# Tuning a minibinder against an anti-sigma factor antagonist

The target is an anti-sigma factor antagonist from Bacillota, or possibly one domain of it. Its binding site is a helical surface that mixes small, hydrophobic and positively charged residues.

Target sequence: MLKTEFKNNILTAYIDGEIDHDSAAEIRTKIDAAVQTNKPKLLCLDFSKVSFMDSSGIGLVMGRYRQMKLVGGALRVINIPDRLYRLFEMSGLESLGVLR

The binder has 72 residues and initially meets this site with its second and third helices.

Starting binder: SNVDVSDKAEVKRFYGEMVQKLLAAEGDPETIDNLFAQAFDVLMDAAAGDVKKAGRAYRKLMKNYGKFLAAN

The predicted pose of the binder on its target:
């Protein structure tokens, strides 16, 4: 499940549940539509309610990182649950300045 | 899936191939997302569970890709 909020040029996507190949496709579609509509300066992906994530979640984040870089914007990933932190650490995403 | 992450030439070749696939997938966000996911899986498997080594390799790939985007 995905909810979005846009204010002050920040689009925040609240991801709820599991991220796998099938759900990532739905999440991507909704996020990308909201980005196209709102053209935010900053896209925030909130992971506080993500219960499970495989590598599809890394692809989802990196794909949005690429899209935002191409238009001169920025991406942040916020509220990563402790149980997922190691996956994000292994992904090297910290080096891109997106884990704040 | 047969990348030796301790072999700098193999890692460099893998980055080059990845960049070319990302360029070819322009305008196809599903393929782009899947390429990043696959690169992560390949590097994790090649690192044989060495989490820090896998993370450094993927970090370098993303940094090089970021530099490519800035130049184009």
């Amino acid at each position: 499940m995905l909810k979005t909020e846009f204010k002050n040029n920040i689009l925040t996507a609240y991801i709820d549940g599991e991220i796998d190949h099938d759900s990532a496709a739905e999440i991507r579609t909704k996020i990308d539509a909201a980005v196209q509509t709102n053209k935010p300066k900053l896209l925030c992906l909130d992971f506080s309610k993500v219960s499970f994530m495989d590598s599809s979640g890394i692809g989802l984040v990196m794909g949005r990182y690429r899209q935002m870089k191409l238009v001169g914007g920025a991406l942040r990933v916020i509220n990563i649950p402790d149980r997922l932190y190691r996956l994000f650490e292994m992904s090297g995403l910290e080096s891109l300045g997106v884990l704040r | 899936s047969n990348v030796d992450v301790s072999d700098k030439a193999e890692v460099k070749r893998f980055y080059g191939e990845m960049v070319q696939k990302l360029l070819a997938a322009e305008g196809d966000p599903e393929t782009i997302d899947n390429l990043f996911a696959q690169a992560f899986d390949v590097l994790m498997d090649a690192a044989a569970g060495d989490v820090k080594k896998a993370g450094r390799a993927y970090r370098k790939l993303m940094k090089n890709y970021g530099k490519f985007l800035a130049a184009n």

All structures here are computed, and each effect on binding is a judgment drawn from a model's assessment of the interface, not a measurement.

## Asp33 to Lys

Binder Asp33, on helix 2, forms salt bridges with target Arg28 and Arg64 and rests against Gly59. What happens when it becomes Lys?

The result is a large predicted loss, with no reliable placement of the binder. The arginines probably repel the new positive charge.

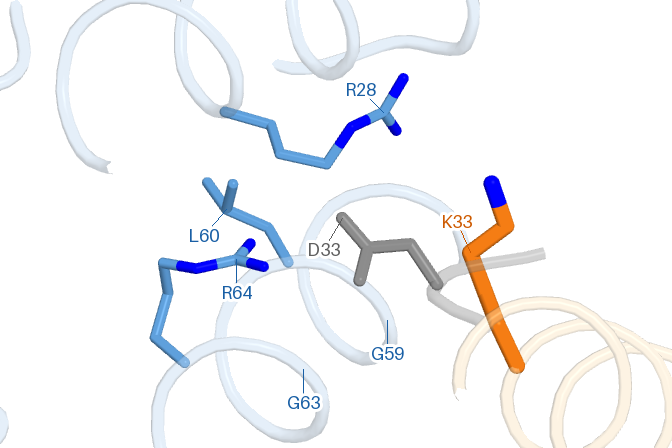
Asp33 to Lys near target Arg28, Gly59 and Arg64, with the old side chain gray, the new one orange and target residues blue. The close-ups each come from a single predicted structure, whose polar contacts are dashed; the text counts only contacts that most of the models share.

## Glu30 to Gln, Asp33 to Tyr and Lys63 to Met

Binder Glu30 lies against target Arg28, Asp33 pairs with the arginines, and Lys63 grazes target Leu96. What if they become Gln, Tyr and Met, respectively?

This is predicted to weaken binding greatly, and no dependable complex emerges. Removing acids near the arginines is a likely cause, though no mutation is isolated.

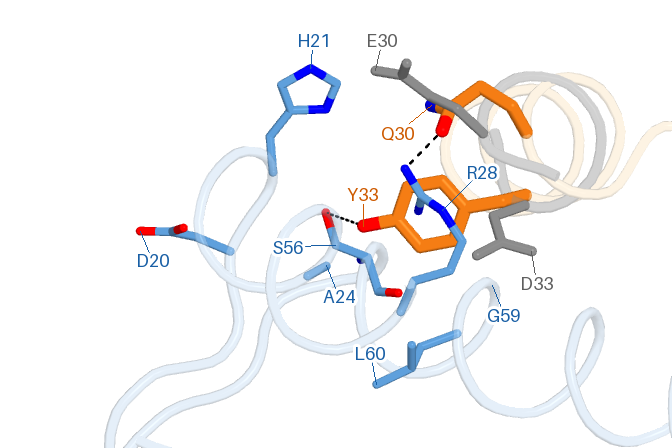
Asp33 to Tyr and Glu30 to Gln, near target His21, Arg28 and Gly59.

## Arg59 to Gln

On helix 3, binder Arg59 touches target Gly92 and Ser95. How does Gln compare?

Predicted binding is about the same, so Arg stays. Gln keeps only the Gly92 contact, suggesting that neither the charge nor the reach to Ser95 matters much.

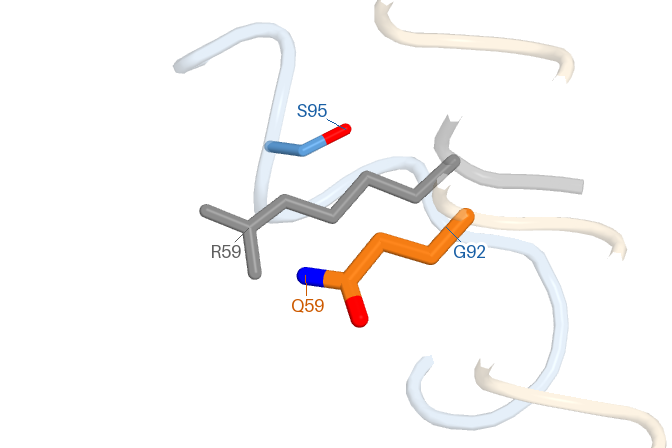
Arg59 to Gln, beside target Gly92 and Ser95.

## Asn34 to Arg

Binder Asn34, on helix 2, just brushes target His21. What does a longer, charged Arg do?

The prediction hardly moves, and the mutation is dropped. Arg finds no lasting partner on the target, so the position seems peripheral.

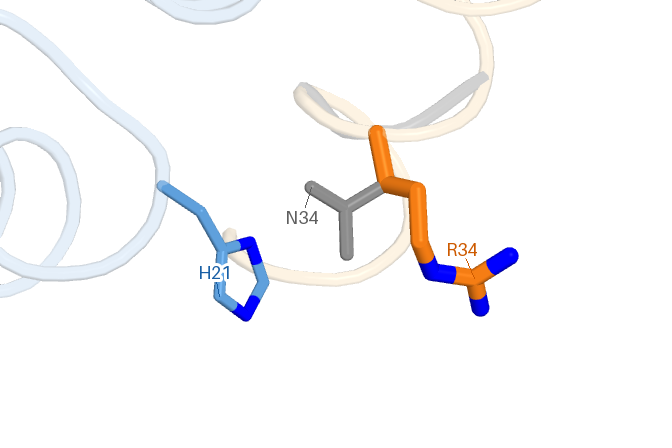
Asn34 to Arg, near target His21.

## Ala37 to Asn

Binder Ala37, on helix 2, sits against target Ser55. Does a polar Asn suit this spot?

It is predicted to impair binding, leaving the starting design as the running best. Asn touches both Ser55 and Ser56 but makes no hydrogen bond, so its amide may give up water without compensation.

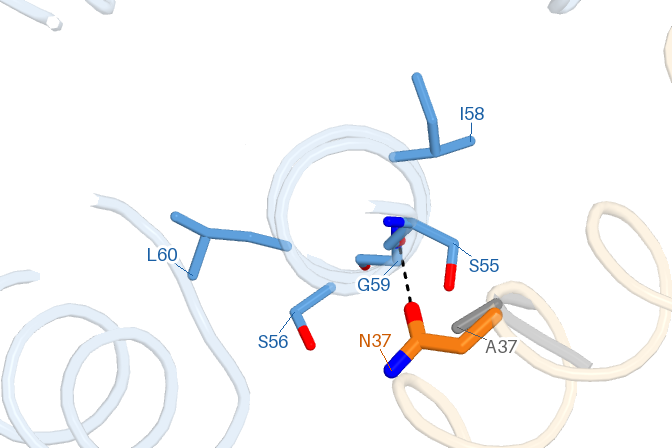
Ala37 to Asn, beside target Ser55 and Ser56.

## Gly55 to Ser

Binder Gly55, on helix 3, scarcely reaches target Met90. What comes of making it Ser?

This round brings a predicted gain and a new running best. The serine nestles against Met90 and hydrogen-bonds to its backbone. That probably anchors helix 3, which may also benefit from losing a flexible glycine.

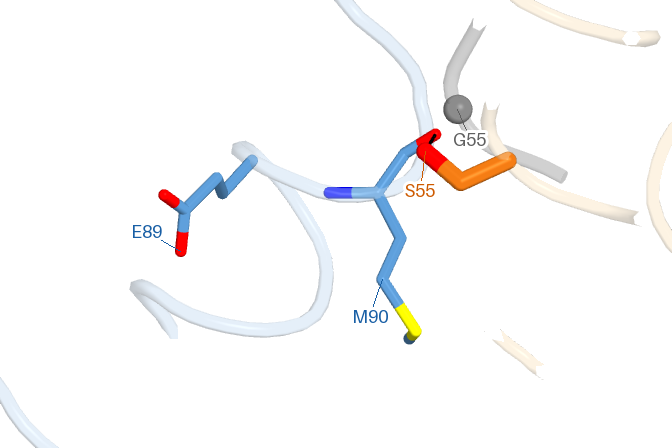
Gly55 to Ser, beside target Glu89 and Met90.

## Ala37 to Tyr and Arg59 to Lys

Binder Ala37 still meets target Ser55, while Arg59 now hydrogen-bonds to the backbone of target Glu89 and touches Gly92. How do Tyr37 and Lys59 fare together?

They are predicted to strengthen binding, and both carry forward. Tyr37 hydrogen-bonds to target His21 and covers Ser55 and Ser56, while Lys59 keeps the arginine's contacts and adds target Met90. Binder Phe36 and Phe40 gain contact with target Arg66 and Ile58, respectively, though binder Glu30 loses a salt bridge to Arg28. Broader packing may explain the result, but neither mutation can take sole credit.

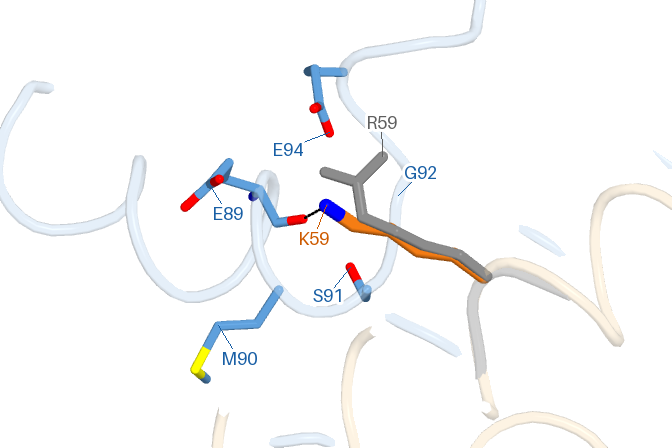
Arg59 to Lys, near target Glu89, Met90 and Gly92.

## Glu26 to Asp and Lys59 to Asn

Glu26, in a binder loop, skims target Arg66, and Lys59 reaches target Glu89, Met90 and Gly92. What if they shorten to Asp and Asn?

A large predicted loss follows, with no trustworthy bound arrangement, and both are discarded. Asn may be too short to reach Glu89, but Gln is tolerated here in an earlier round, so the loop mutation could also be responsible.

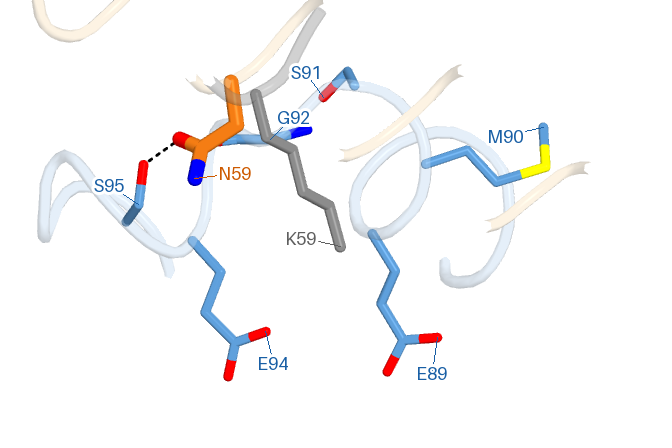
Lys59 to Asn, near target Glu89, Met90 and Gly92.

## Tyr58 to Phe

Binder Tyr58, on helix 3, leans on target Ile58 and Ser91. Phe lacks only its hydroxyl; does that matter?

The mutation is predicted to impair binding severely, so Tyr stays. Phe keeps the same neighbors, yet binder Phe36 loses target Arg66, Phe40 loses target Ile58, and Lys59 loses its hydrogen bond to target Glu89. The hydroxyl may help seat the helices, although the ring's own contacts do not explain the result.

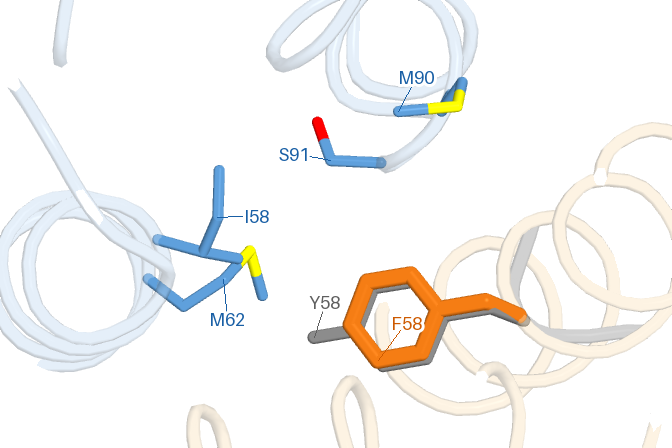
Tyr58 to Phe, near target Ile58, Met62 and Ser91.

## Glu30 to Asp, Phe36 to Ile and Met44 to Tyr

Along binder helix 2, Glu30 touches target Arg28, Phe36 covers target Met62, Gly63 and Arg66, and Met44 meets target Met90. How do Asp, Ile and Tyr do in their places?

Predicted binding weakens sharply, the binder's placement becomes uncertain, and the set is dropped. Branched Ile may fail to replace a flat ring over Gly63, but the effects cannot be separated.

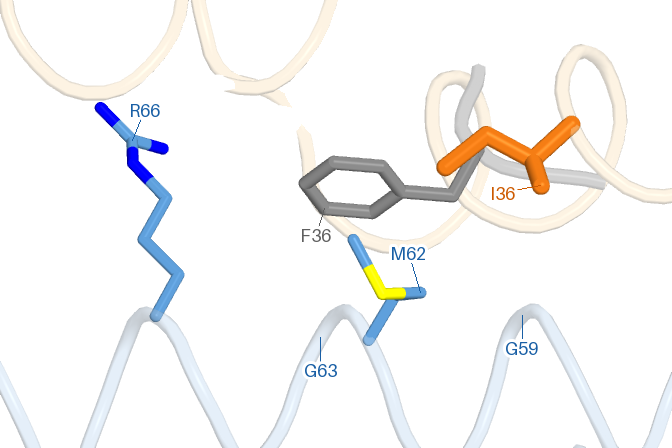
Phe36 to Ile, near target Met62, Gly63 and Arg66.

## Met62 to Arg and Leu69 to Lys

On helix 3, binder Met62 contacts the target's own Met62, and Leu69 lies among target Tyr65, Arg66, Lys69 and Leu70. What do Arg and Lys bring?

They bring a large predicted loss and no credible complex, so the running best stands. Plausibly, charge is costly against a methionine, or binder Lys69 is repelled by its basic neighbors.

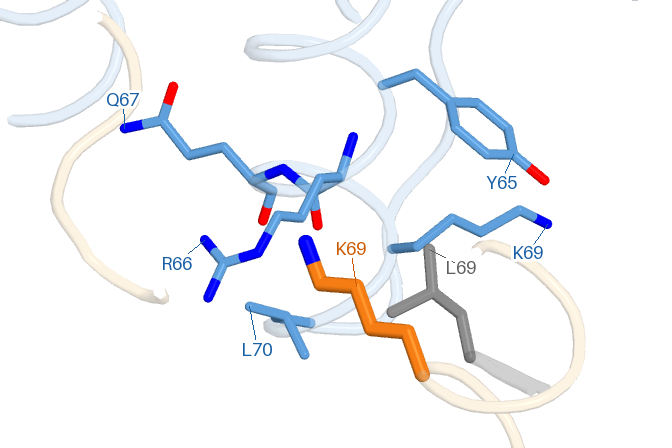
Leu69 to Lys, with the variant laid onto the earlier design's pose, near target Tyr65, Arg66, Lys69 and Leu70.

## Asp45 to Tyr

Binder Asp45, on helix 2, has no persistent contact with the target. What happens with Tyr there?

It is predicted to improve binding and joins the running best. Tyr45 has no regular target partner either, but the binder shifts. Its Tyr15 now touches target Ser91 and hydrogen-bonds to that backbone, and its Leu23 meets target Tyr65. Meanwhile, binder Asp33 loses its salt bridge to target Arg28, Phe36 leaves target Arg66, and Val51 leaves target Met90. The benefit appears indirect, perhaps from engaging helix 1.

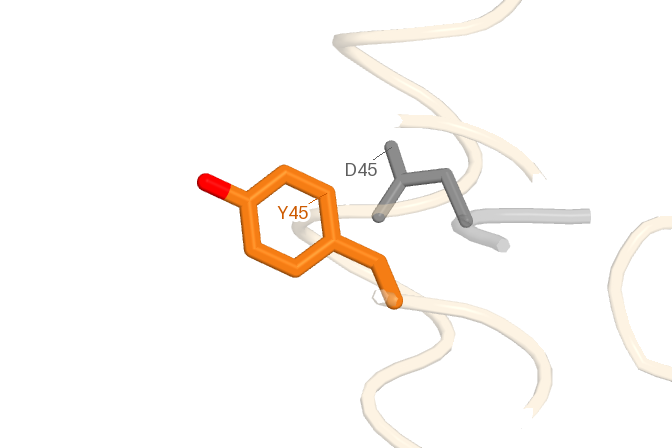
Asp45 to Tyr, with no target residue close enough to draw.

## Lys59 to Arg

In the shifted arrangement, binder Lys59 no longer holds on to the target. Does returning to Arg change anything?

Predicted binding stays level, and Lys remains. Arg also lacks a stable contact, which probably makes the two interchangeable here.

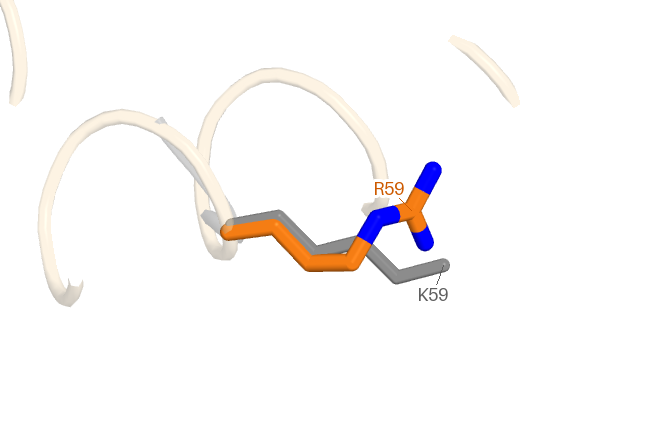
Lys59 to Arg, with no target residue near enough to show.

## Ile32 to Met, Asp33 to Met and Phe36 to Tyr

Binder Ile32 touches target Arg66, Asp33 pairs with target Arg64 beside Gly59, and Phe36 covers target Met62 and Gly63. What follows from Met, Met and Tyr?

The combination is predicted to weaken binding greatly and is not kept. Met32 and Tyr36 retain their predecessors' partners. Met33 lies against target Arg28, Gly59 and Leu60 but cannot form a salt bridge, and binder Glu30 parts from Arg28. The missing acid is the likeliest cause, consistent with the other Asp33 replacements, though the accompanying mutations may contribute.

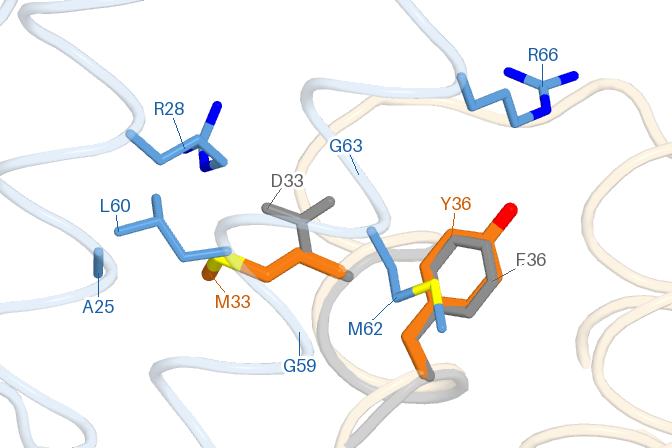
Asp33 to Met and Phe36 to Tyr, near target Arg28, Gly59, Met62 and Gly63.

## Ala9 to Asp, Tyr37 to Ala and Met44 to Lys

Binder Ala9, on helix 1, has no settled target contact. Tyr37 engages target His21, Ser55 and Ser56, while Met44 only grazes target Ser55, Leu87 and Met90. How do Asp9, Ala37 and Lys44 compare?

Together they give a predicted gain and become the running best. Asp9 stays off the interface, Ala37 keeps only target Ser55, and Lys44 hydrogen-bonds to that serine. Binder Asp33 also regains its salt bridge to target Arg28. These polar contacts may outweigh those lost with the tyrosine.

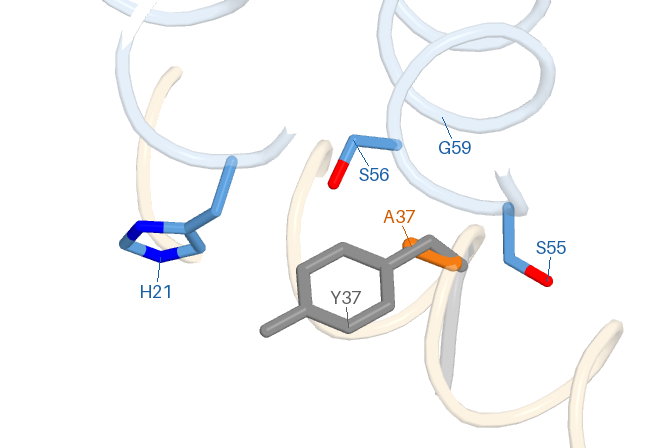
Tyr37 to Ala, near target His21, Ser55 and Ser56.

## Ile32 to Arg, Lys44 to Met and Lys67 to Glu

Binder Ile32 rests on target Arg66, Lys44 bonds to target Ser55, and Lys67, on helix 3, has no consistent target partner. What do Arg32, Met44 and Glu67 do?

Predicted binding is essentially unchanged, and none carries forward. Arg32 presses against the like-charged Arg66, Met44 merely brushes target Leu87 and Met90, and Glu67 stays clear. The backbones of binder Leu23 and Ala37 gain hydrogen bonds to target Arg66 and Ser55, respectively. Opposing effects may cancel, and Lys44 does not appear indispensable.

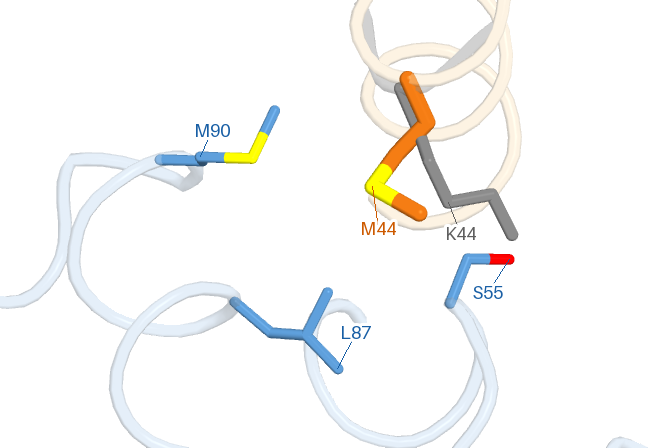
Lys44 to Met, near target Ser55, Leu87 and Met90.

## The resulting design and what the target favors

The overall best combines Ala9 to Asp, Met44 to Lys, Asp45 to Tyr, Gly55 to Ser and Arg59 to Lys. It shows a large predicted gain over the start, with a confidently modelled interface.

Final binder: SNVDVSDKDEVKRFYGEMVQKLLAAEGDPETIDNLFAQAFDVLKYAAAGDVKKASRAYKKLMKNYGKFLAAN

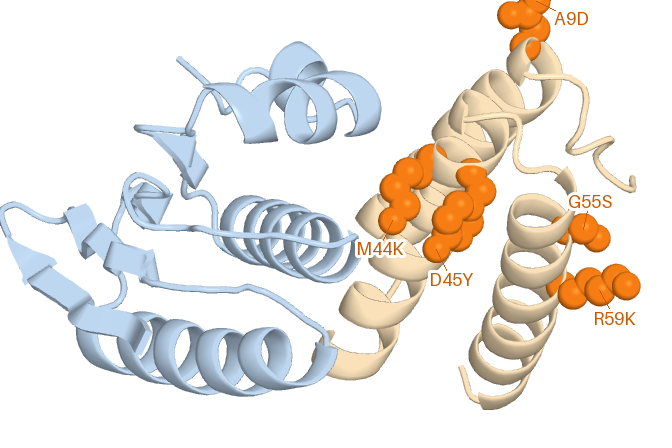
The whole final complex, with the target pale blue, the binder pale orange and side chains that differ from the start as orange spheres.

The predictions favor an interface carried by binder helix 2. Acidic Asp33 pairs with target Arg28 and Arg64, supported by Glu30 at Arg28. Aromatic Phe36 covers target Met62 and Gly63, while Phe40 fits among target Ile58, Leu87 and Met90. Polar Asp41 and Lys44 hydrogen-bond to target Ser55, and nearby binder position 37 accepts Ala or, in the combination tried, Tyr.

Helix 1 adds Tyr15 at target Ser91, hydrophobic Val19 at target Met62, and Leu23 at target Tyr65 and Arg66. The predictions also favor binder Tyr45, Ser55 and Tyr58, although none is among the final direct contacts.

They argue against Lys at binder position 33, Asn at 37 and Phe at 58. Less certainly, since these come in combined mutations, they disfavor neutralizing Asp33, replacing Phe36, or putting positive charges at binder positions 62 and 69.